Interviewer: This site on the Pseudomonadota outer membrane beta-barrel porin/alpha-amylase mixes nonpolar side chains, charges and exposed backbone. How does a 66-residue minibinder satisfy them all?

The target is: MKHRTKNTPSSSTRRLALLALAGTLCTGVFATEGGGSTYPVGTENFTAGAAPPPGLYVLEYLNRYTATRVNDAQGDAVPVPGFKVRANVAATRIIWVTPVELLGGNLAAHTILPLVDLSVRAGGASDSRTGLGDVTVGGAVAWHHSAKLHTVAGLDAVLPTGAYDRNRQANIGRNYLSLQPIGVVTWMDPHGLNADVKATLNFNRTNDDTGYRSGREFIADYALGWGLGGGWIVGVSGYVYRQWSDDKLNGAVVSGARGRSQSIGPSIRYANDKGWLITAKVEKEFGARNRAQGSAFWLRTTVPF

The starting binder is: MKKYKVKGKYKNYIVYEDDDGDFLLAYEPTKNIVFSNSSSDIEDAIIFYYEGGLYVIKYEDLEEIE

In silico complex, binder last:
Amino acid sequence: MKHRTKNTPSSSTRRLALLALAGTLCTGVFATEGGGSTYPVGTENFTAGAAPPPGLYVLEYLNRYTATRVNDAQGDAVPVPGFKVRANVAATRIIWVTPVELLGGNLAAHTILPLVDLSVRAGGASDSRTGLGDVTVGGAVAWHHSAKLHTVAGLDAVLPTGAYDRNRQANIGRNYLSLQPIGVVTWMDPHGLNADVKATLNFNRTNDDTGYRSGREFIADYALGWGLGGGWIVGVSGYVYRQWSDDKLNGAVVSGARGRSQSIGPSIRYANDKGWLITAKVEKEFGARNRAQGSAFWLRTTVPF
Amino acid sequence: MKKYKVKGKYKNYIVYEDDDGDFLLAYEPTKNIVFSNSSSDIEDAIIFYYEGGLYVIKYEDLEEIE
């Protein structure tokens, strides 16, 4: 039996090689490290820029994202056997709007606490992770210019609080700090046109475990619809994503890796006189380059307390 | 523009009604327009919509002022 220990490569060497390939296909092959962002694209919906009156508020977001397709730099599908990404997120957002005036608006702060359930399958390998993701903290000024026009300008920081292991496919944290200047414009009319845009710039620090620095990103979340009265808005919403600087690995430019994608889908807002305001949408991604291309469901509601 | 003070919970606020019949909610200490809305078709109240929520101010709680 002693001859069964022959000089073939160890099973650990083969496992590491398979994990590296699967990780490359799922976590680091396409735009930004792992093909994701510290900003959850498509988060916003109707009424996004109409900050609440002074007070303390809690919002809940539910999101489900599913993709079975990844695209290359030309937008062509990459044949990855059994590829599937699924994310379920329940995020709690706590908003504090102060009565303090700054630049003619109200000073506000918020934090976002995401509970993430992520599953990744590729090339016969699979991995999943559930837990607290990367926490957001931020400050803003909110303006109410008229009955219909409302704006916000602010700055968020996304903190690397989520679970991360460079040797795993499924990571619910990205292991780096991001800074996100934001601007939001809302035009709202309960009996007419409703339009919302949140524009976000995303400046990423290096993931010190890998030496990978994701390039700078631009995201616009948008909604466009018609107020029907009775608390209803119906329309469409989605996002536009553009990476506008190259990724770097250990200081070296990663050429041809800039990401883009966009989405659209039906969207609603419902409100009643009992204090419920709920937004919901289903959206499909299209024209993705160096990113997954899938679909998402979003629900947002106020938590009364 | 018509101007109303609010009884009770929202007493630090002023409601304005513009010439189009739209309502504005202002935080009295700073005079900032904090929020606005117009939906009189949701019962006997003004509904002020905001991100993720709303304020309901009943017409009975308004008192017109100069």
């Amino acid at each position: 039996m002693k001859h069964r220990t022959k000089n073939t490569p160890s099973s650990s060497t083969r496992r590491l090689a398979l994990l590296a390939l699967a990780g490359t296909l799922c976590t680091g092959v396409f735009a930004t490290e792992g093909g994701g962002s510290t900003y959850p694209v498509g988060t916003e919906n109707f009424t996004a820029g109409a900050a609440p009156p002074p007070g303390l508020y809690v919002l809940e977001y539910l999101n489900r994202y599913t993709a079975t397709r990844v695209n290359d730099a030309q937008g062509d599908a990459v044949p990855v056997p059994g590829f599937k990404v699924r994310a379920n997120v329940a995020a709690t957002r706590i908003i504090w709007v102060t009565p303090v005036e700054l630049l003619g608006g109200n000073l506000a702060a918020h934090t976002i606490l995401p509970l993430v359930d992520l599953s990744v399958r590729a090339g016969g390998a699979s991995d999943s992770r559930t837990g607290l993701g990367d926490v957001t903290v931020g400050g803003a000024v909110a303006w109410h210019h008229s009955a219909k026009l409302h704006t916000v300008a602010g700055l968020d920081a996304v903190l690397p609080t989520g679970a991360y292991d460079r040797n795993r496919q499924a990571n619910i944290g990205r292991n780096y700090l991001s800074l996100q200047p934001i601007g939001v414009v809302t035009w709202m009319d309960p009996h007419g046109l409703n339009a919302d845009v949140k524009a976000t710039l995303n400046f990423n620090r290096t993931n010190d475990d890998t030496g990978y620095r994701s390039g700078r990103e631009f995201i616009a979340d948008y909604a466009l619809g018609w107020g029907l009265g009775g608390g209803w808005i119906v329309g469409v919403s989605g996002y536009v994503y553009r990476q506008w600087s190259d990724d770097k690995l250990n200081g070296a430019v990663v050429s041809g890796a800039r990401g883009r994608s966009q989405s659209i889908g039906p969207s609603i807002r419902y409100a009643n006189d009992k204090g419920w305001l709920i937004t919901a949408k289903v959206e499909k991604e299209f024209g993705a380059r160096n990113r997954a291309q899938g679909s998402a469901f979003w629900l947002r509601t106020t938590v009364p307390f | 523009m018509k101007k109303y003070k609010v009884k009770g919970k929202y007493k630090n606020y002023i409601v304005y009604e513009d010439d189009d019949g739209d309502f504005l909610l202002a935080y009295e200490p700073t005079k900032n327009i904090v929020f606005s809305n117009s939906s009189s078709d949701i019962e006997d109240a003004i509904i002020f919509y905001y991100e993720g929520g709303l304020y309901v101010i009943k017409y009975e709680d308004l008192e017109e002022i100069e």

Designer: We can compare each mutant with the template, the best design so far. All structures and binding effects here are computed predictions, not measurements.

Interviewer: What happens with L24→T/D41→I in the binder?

Designer: L24 rests on target A147, while D41 touches target G229 and hydrogen-bonds to the G230 backbone. The mutant ranks worse. No reliable pose emerges, so losing aspartate's hydrogen bond is only a possible cause.

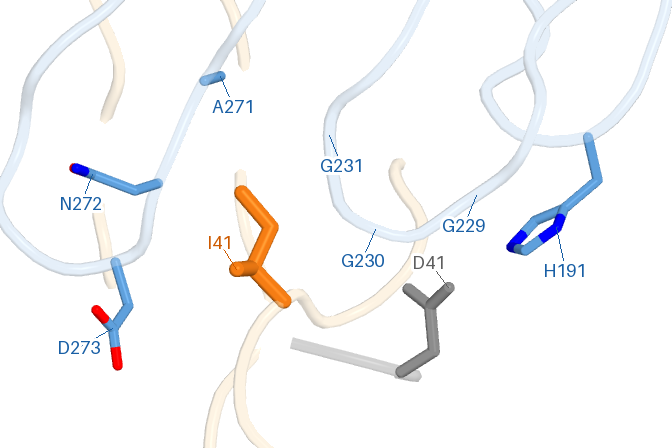
D41→I overlaid on the earlier pose near target H191, G229 and G230, with the old side chain gray, the new one orange and target residues blue. Throughout, dashed lines are the polar contacts of just the one model drawn; the discussion ignores those that don't recur across predictions.

Interviewer: And D41→H/V56→R?

Designer: This replaces the same aspartate, plus a valine lying against target D273. Predicted affinity is lower. Arginine might seem suited to an acidic neighbor, but the pose is too uncertain to interpret.

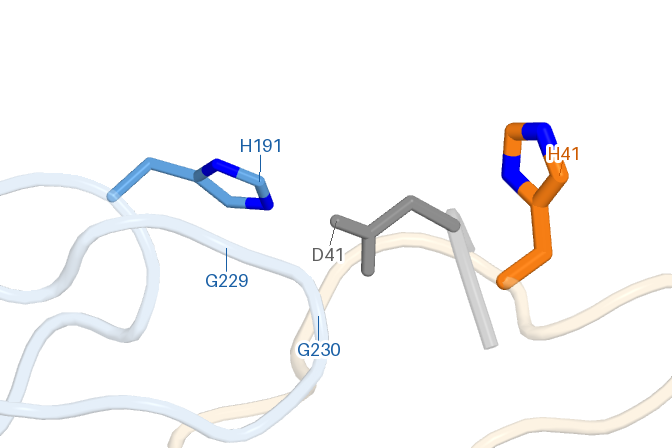
D41→H overlaid on the earlier pose, beside target H191, G229 and G230.

Interviewer: What about N37→G/L54→S?

Designer: Both sit in binder strands. N37 grazes target A147 and P190, and L54 contacts target A271 and G275. This mutant ranks far better and becomes the template. G37 has no stable contact, but S54 hydrogen-bonds to the target backbone at N272 and G275, and binder Y49 gains contact with target G231. A small hydroxyl probably suits that backbone better than leucine, though either mutation could contribute.

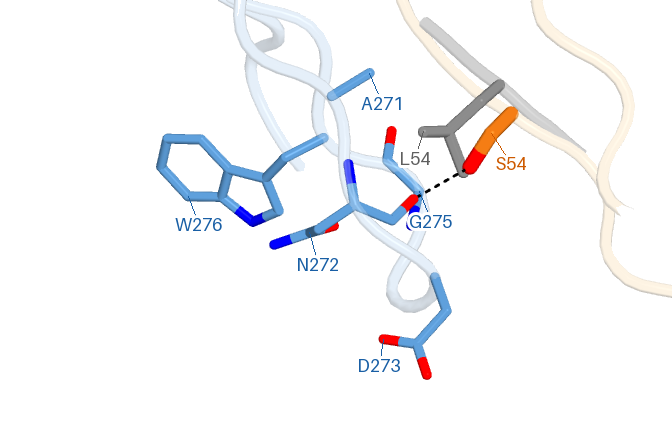
L54→S with target A271, N272 and G275.

Interviewer: How does E51→L/Y55→E fare?

Designer: E51, in a strand, forms salt bridges with target R93 and R300, touches A48 and L59, and pairs its backbone with A50. Y55 leans on target P53. Predicted affinity is higher, so both mutations carry forward. L51 keeps the backbone bond and nestles against target L59, I95 and R300, while E55 makes no lasting contact. Nonpolar packing may be worth more here than salt bridges, especially as E51 also sits near the like-charged target E44.

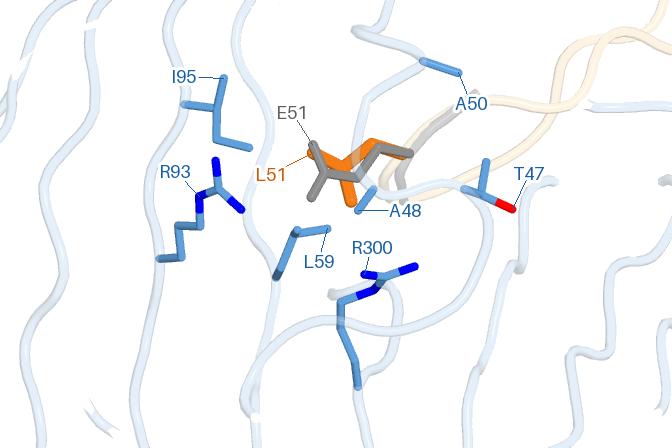
E51→L among target A50, L59, R93, I95 and R300.

Interviewer: What does D41→K/G52→T do?

Designer: In this template, D41 hydrogen-bonds to target H191 as well as G230, and the backbone of loop residue G52 bonds to target T302. The pair ranks worse. T52 keeps its bond and adds contacts with target P52, Y57 and L59, but K41 disengages. Losing aspartate's bonds may outweigh the added packing.

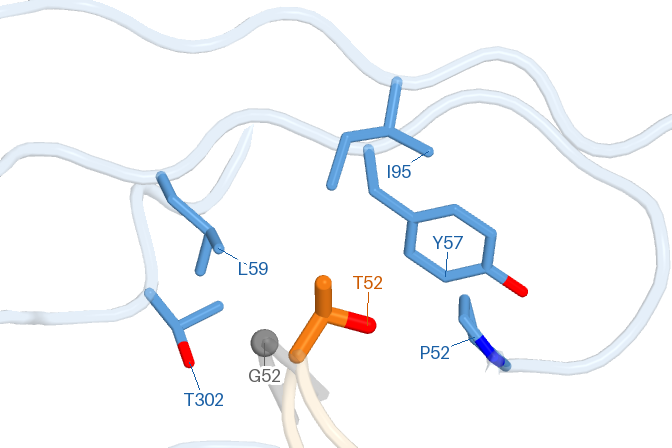
G52→T with target P52, Y57, L59 and T302.

Interviewer: And I47→T/Y50→F, within one strand?

Designer: I47 contacts target D273, and Y50 lies against target P52, P53 and Y57. Predicted affinity comes out lower. F50 keeps those ring contacts, whereas T47 only brushes target N272 and D273, and binder Y49 loses target P190. Reduced packing at position 47 is plausible, though the missing tyrosine hydroxyl could matter too.

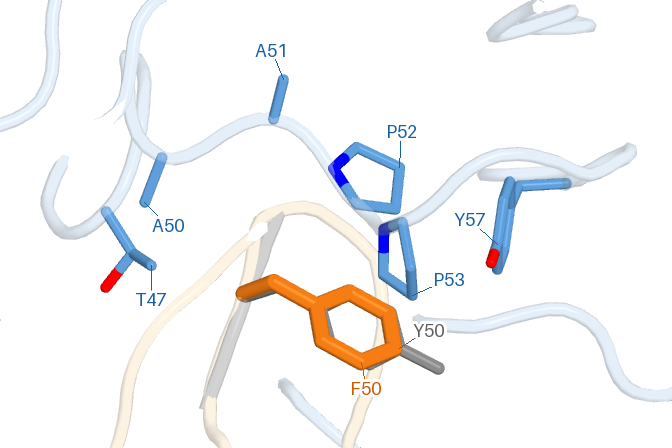
Y50→F beside target P52, P53 and Y57.

Interviewer: What about D41→H/Y49→I?

Designer: D41 holds the target loops at H191 and G230, while Y49 spans target P190, G231, R269 and A271. It ranks worse than the template. H41 has no steady partner, and I49 reaches only target M188 and A271. Isoleucine probably cannot cover the ring's surface, but the aspartate's loss confounds the comparison.

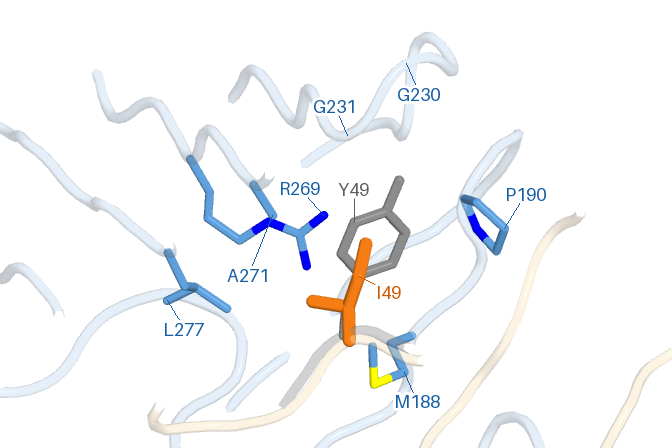
Y49→I among target M188, P190, G231, R269 and A271.

Interviewer: How about Y13→F/I33→H?

Designer: Y13 skims target P54, and loop residue I33 rests on target H144. The result is lower predicted affinity. Yet F13 meets target P53, and H33 adds packing and hydrogen bonds to target N106 and the P52 backbone. These local contacts don't explain the result, though binder S54 does lose contacts with target G275.

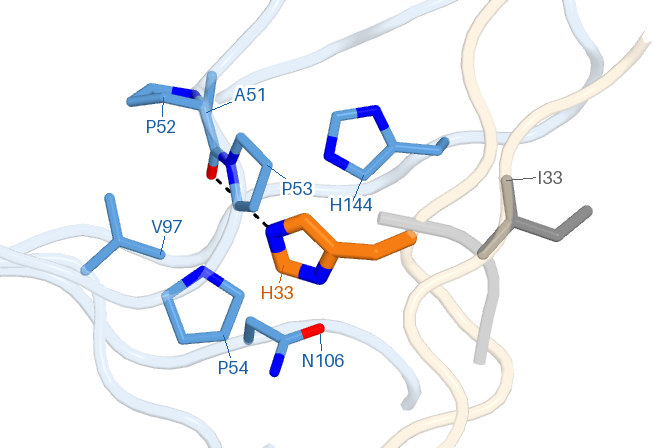
I33→H with target P52, P53, P54, N106 and H144.

Interviewer: What follows from I42→Q/L51→D?

Designer: Loop residue I42 touches target D273, and L51 sits against target L59, I95 and R300. This mutant ranks far worse, with no dependable pose. A short, charged side chain probably suits leucine's largely nonpolar surroundings poorly, although Q42 may share the blame.

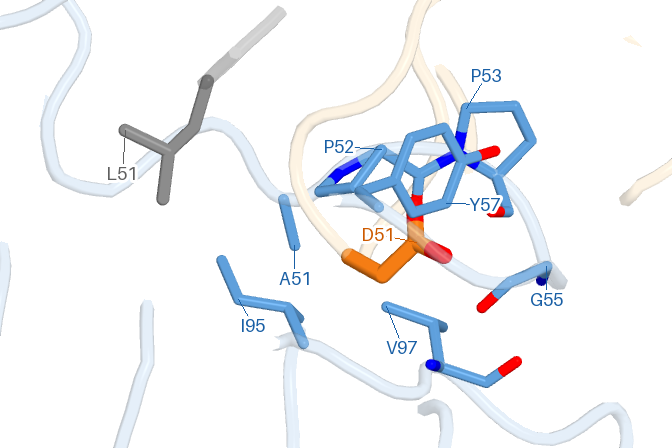
L51→D overlaid on the earlier pose, with target P52, Y57 and I95.

Interviewer: And S40→D/E55→M?

Designer: S40, in a loop, hydrogen-bonds to target H191, while E55 has no stable partner. Predicted affinity is far higher, making this the template. D40 keeps the H191 bond, touches target P190 and G229, and bonds to the backbone of G230 and G231. M55 settles on target P53. A carboxylate can accept hydrogen bonds from several backbone amides, and methionine suits a proline ring, so both may help.

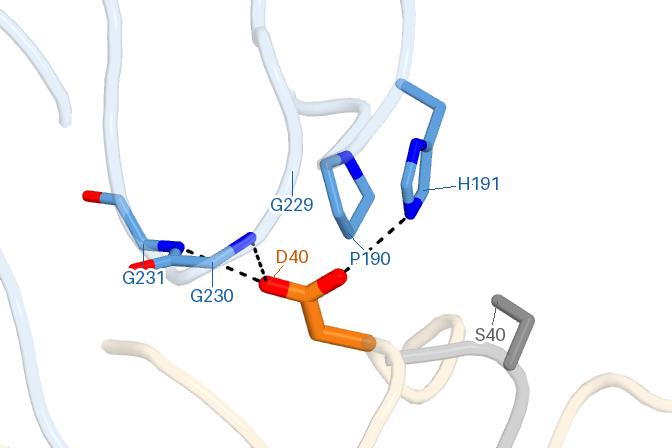
S40→D near target H191, G230 and G231, with the old binder overlaid on the new pose.

Interviewer: What happens with Y27→W/V34→S?

Designer: Y27 contacts target P99. V34, in a strand, touches target P54 and N106, and its backbone bonds to H144. The ranking is far worse. W27 reaches both target P54 and P99, but S34 scarcely meets H144, and binder D40 loses its bonds to the target backbone. Valine may help seat the whole binder, though tryptophan's bulk could also shift it.

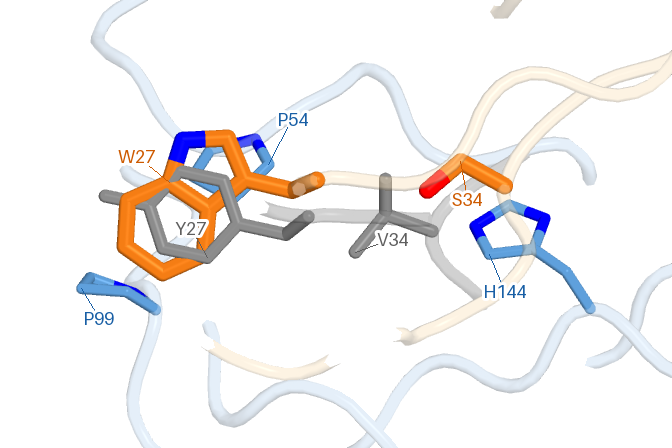
Y27→W/V34→S near target P54, P99 and H144, with the old binder overlaid on the new pose.

Interviewer: What about N32→Y/F35→R?

Designer: N32 touches target E101, and F35 lies against target P53 and H144. Predicted affinity is far lower. Y32 makes extensive contacts around target P52, P53 and H144, while R35 moves to target H150 and M188, and binder V34 loses its packing. The new contacts apparently cannot replace the nonpolar fit of V34 and F35.

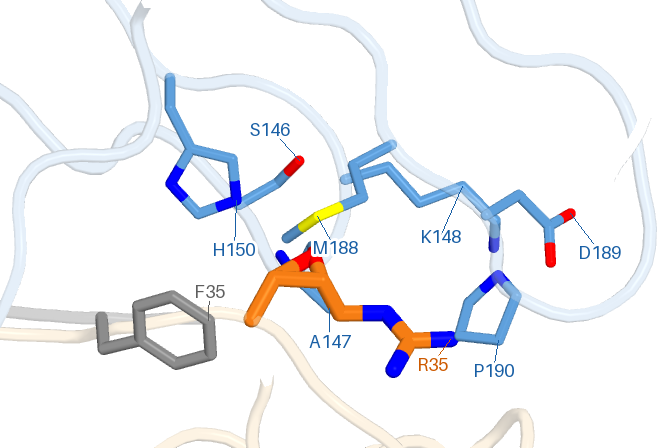
F35→R near target H150 and M188, with the old binder overlaid on the new pose.

Interviewer: How does G52→M/G53→M compare?

Designer: These loop glycines only graze the target, around G275 and T302. The mutant ranks far worse. Both methionines reach target Y57, and M52 also meets target P52, L59 and T302, but binder D40 and D41 lose hydrogen bonds. The loop may need glycine's small size or backbone freedom.

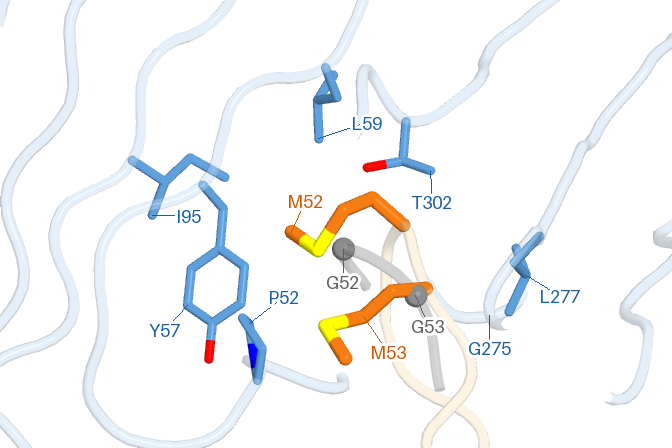
G52→M/G53→M with target P52, Y57, L59 and T302.

Interviewer: And D40→T/L51→R?

Designer: D40 bonds to target H191, G230 and G231, while L51 contacts target L59, I95 and R300. Here predicted affinity is far lower. T40 loses steady contact. R51 forms a salt bridge with target E44 but approaches the positive R93 and R300. Repulsion and lost loop bonds probably both count.

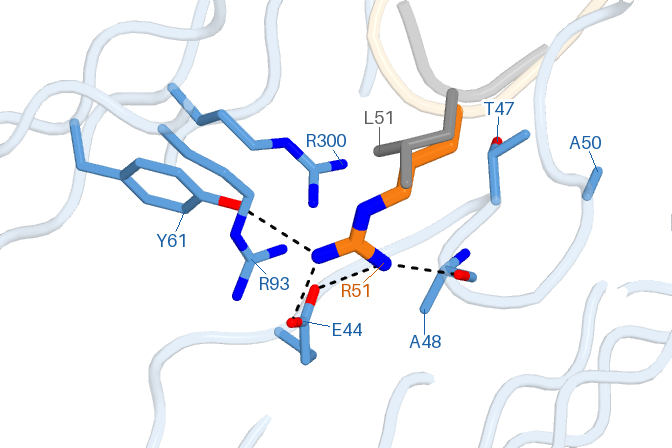
L51→R among target E44, A48, Y61, R93 and R300.

Interviewer: Which design ranks best overall?

Designer: The one carrying N37→G/S40→D/E51→L/L54→S/Y55→M. It ranks far better than the start, with a confidently predicted interface.

Its sequence is: MKKYKVKGKYKNYIVYEDDDGDFLLAYEPTKNIVFSGSSDDIEDAIIFYYLGGSMVIKYEDLEEIE

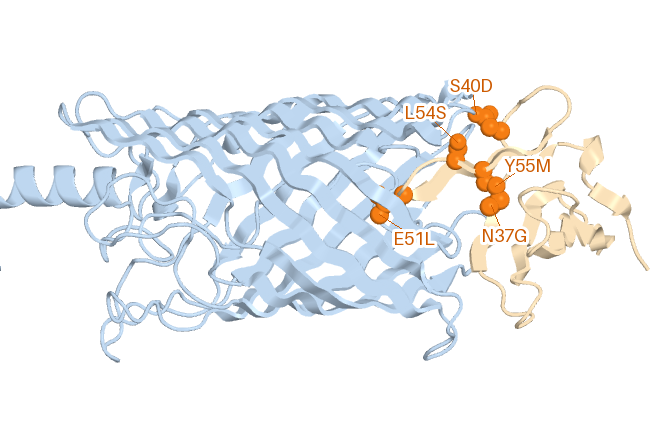
The whole final complex, with the target pale blue, the binder pale orange and side chains that differ from the start as orange spheres.

Interviewer: So what does this target want from a binder?

Designer: Because mutations come in pairs, individual preferences are inferences. The predictions favor compact polar groups facing the target's backbone and loops: aspartates at binder positions 40 and 41 near target H191 and the G230 loop, and serine at 54 beside target N272 and G275. They favor nonpolar packing elsewhere: leucine at 51 against target L59 and I95, and binder V34, F35, Y50 and M55 around the target prolines P52 to P54. Binder I47 and Y49 supply bulk against the target stretch from R269 to D273.

They disfavor either charge at binder position 51, polar replacements at 34 and 35, bulk at glycines 52 and 53, and losing either aspartate. Extra contacts in one place often accompany lower predicted affinity when established ones slip elsewhere.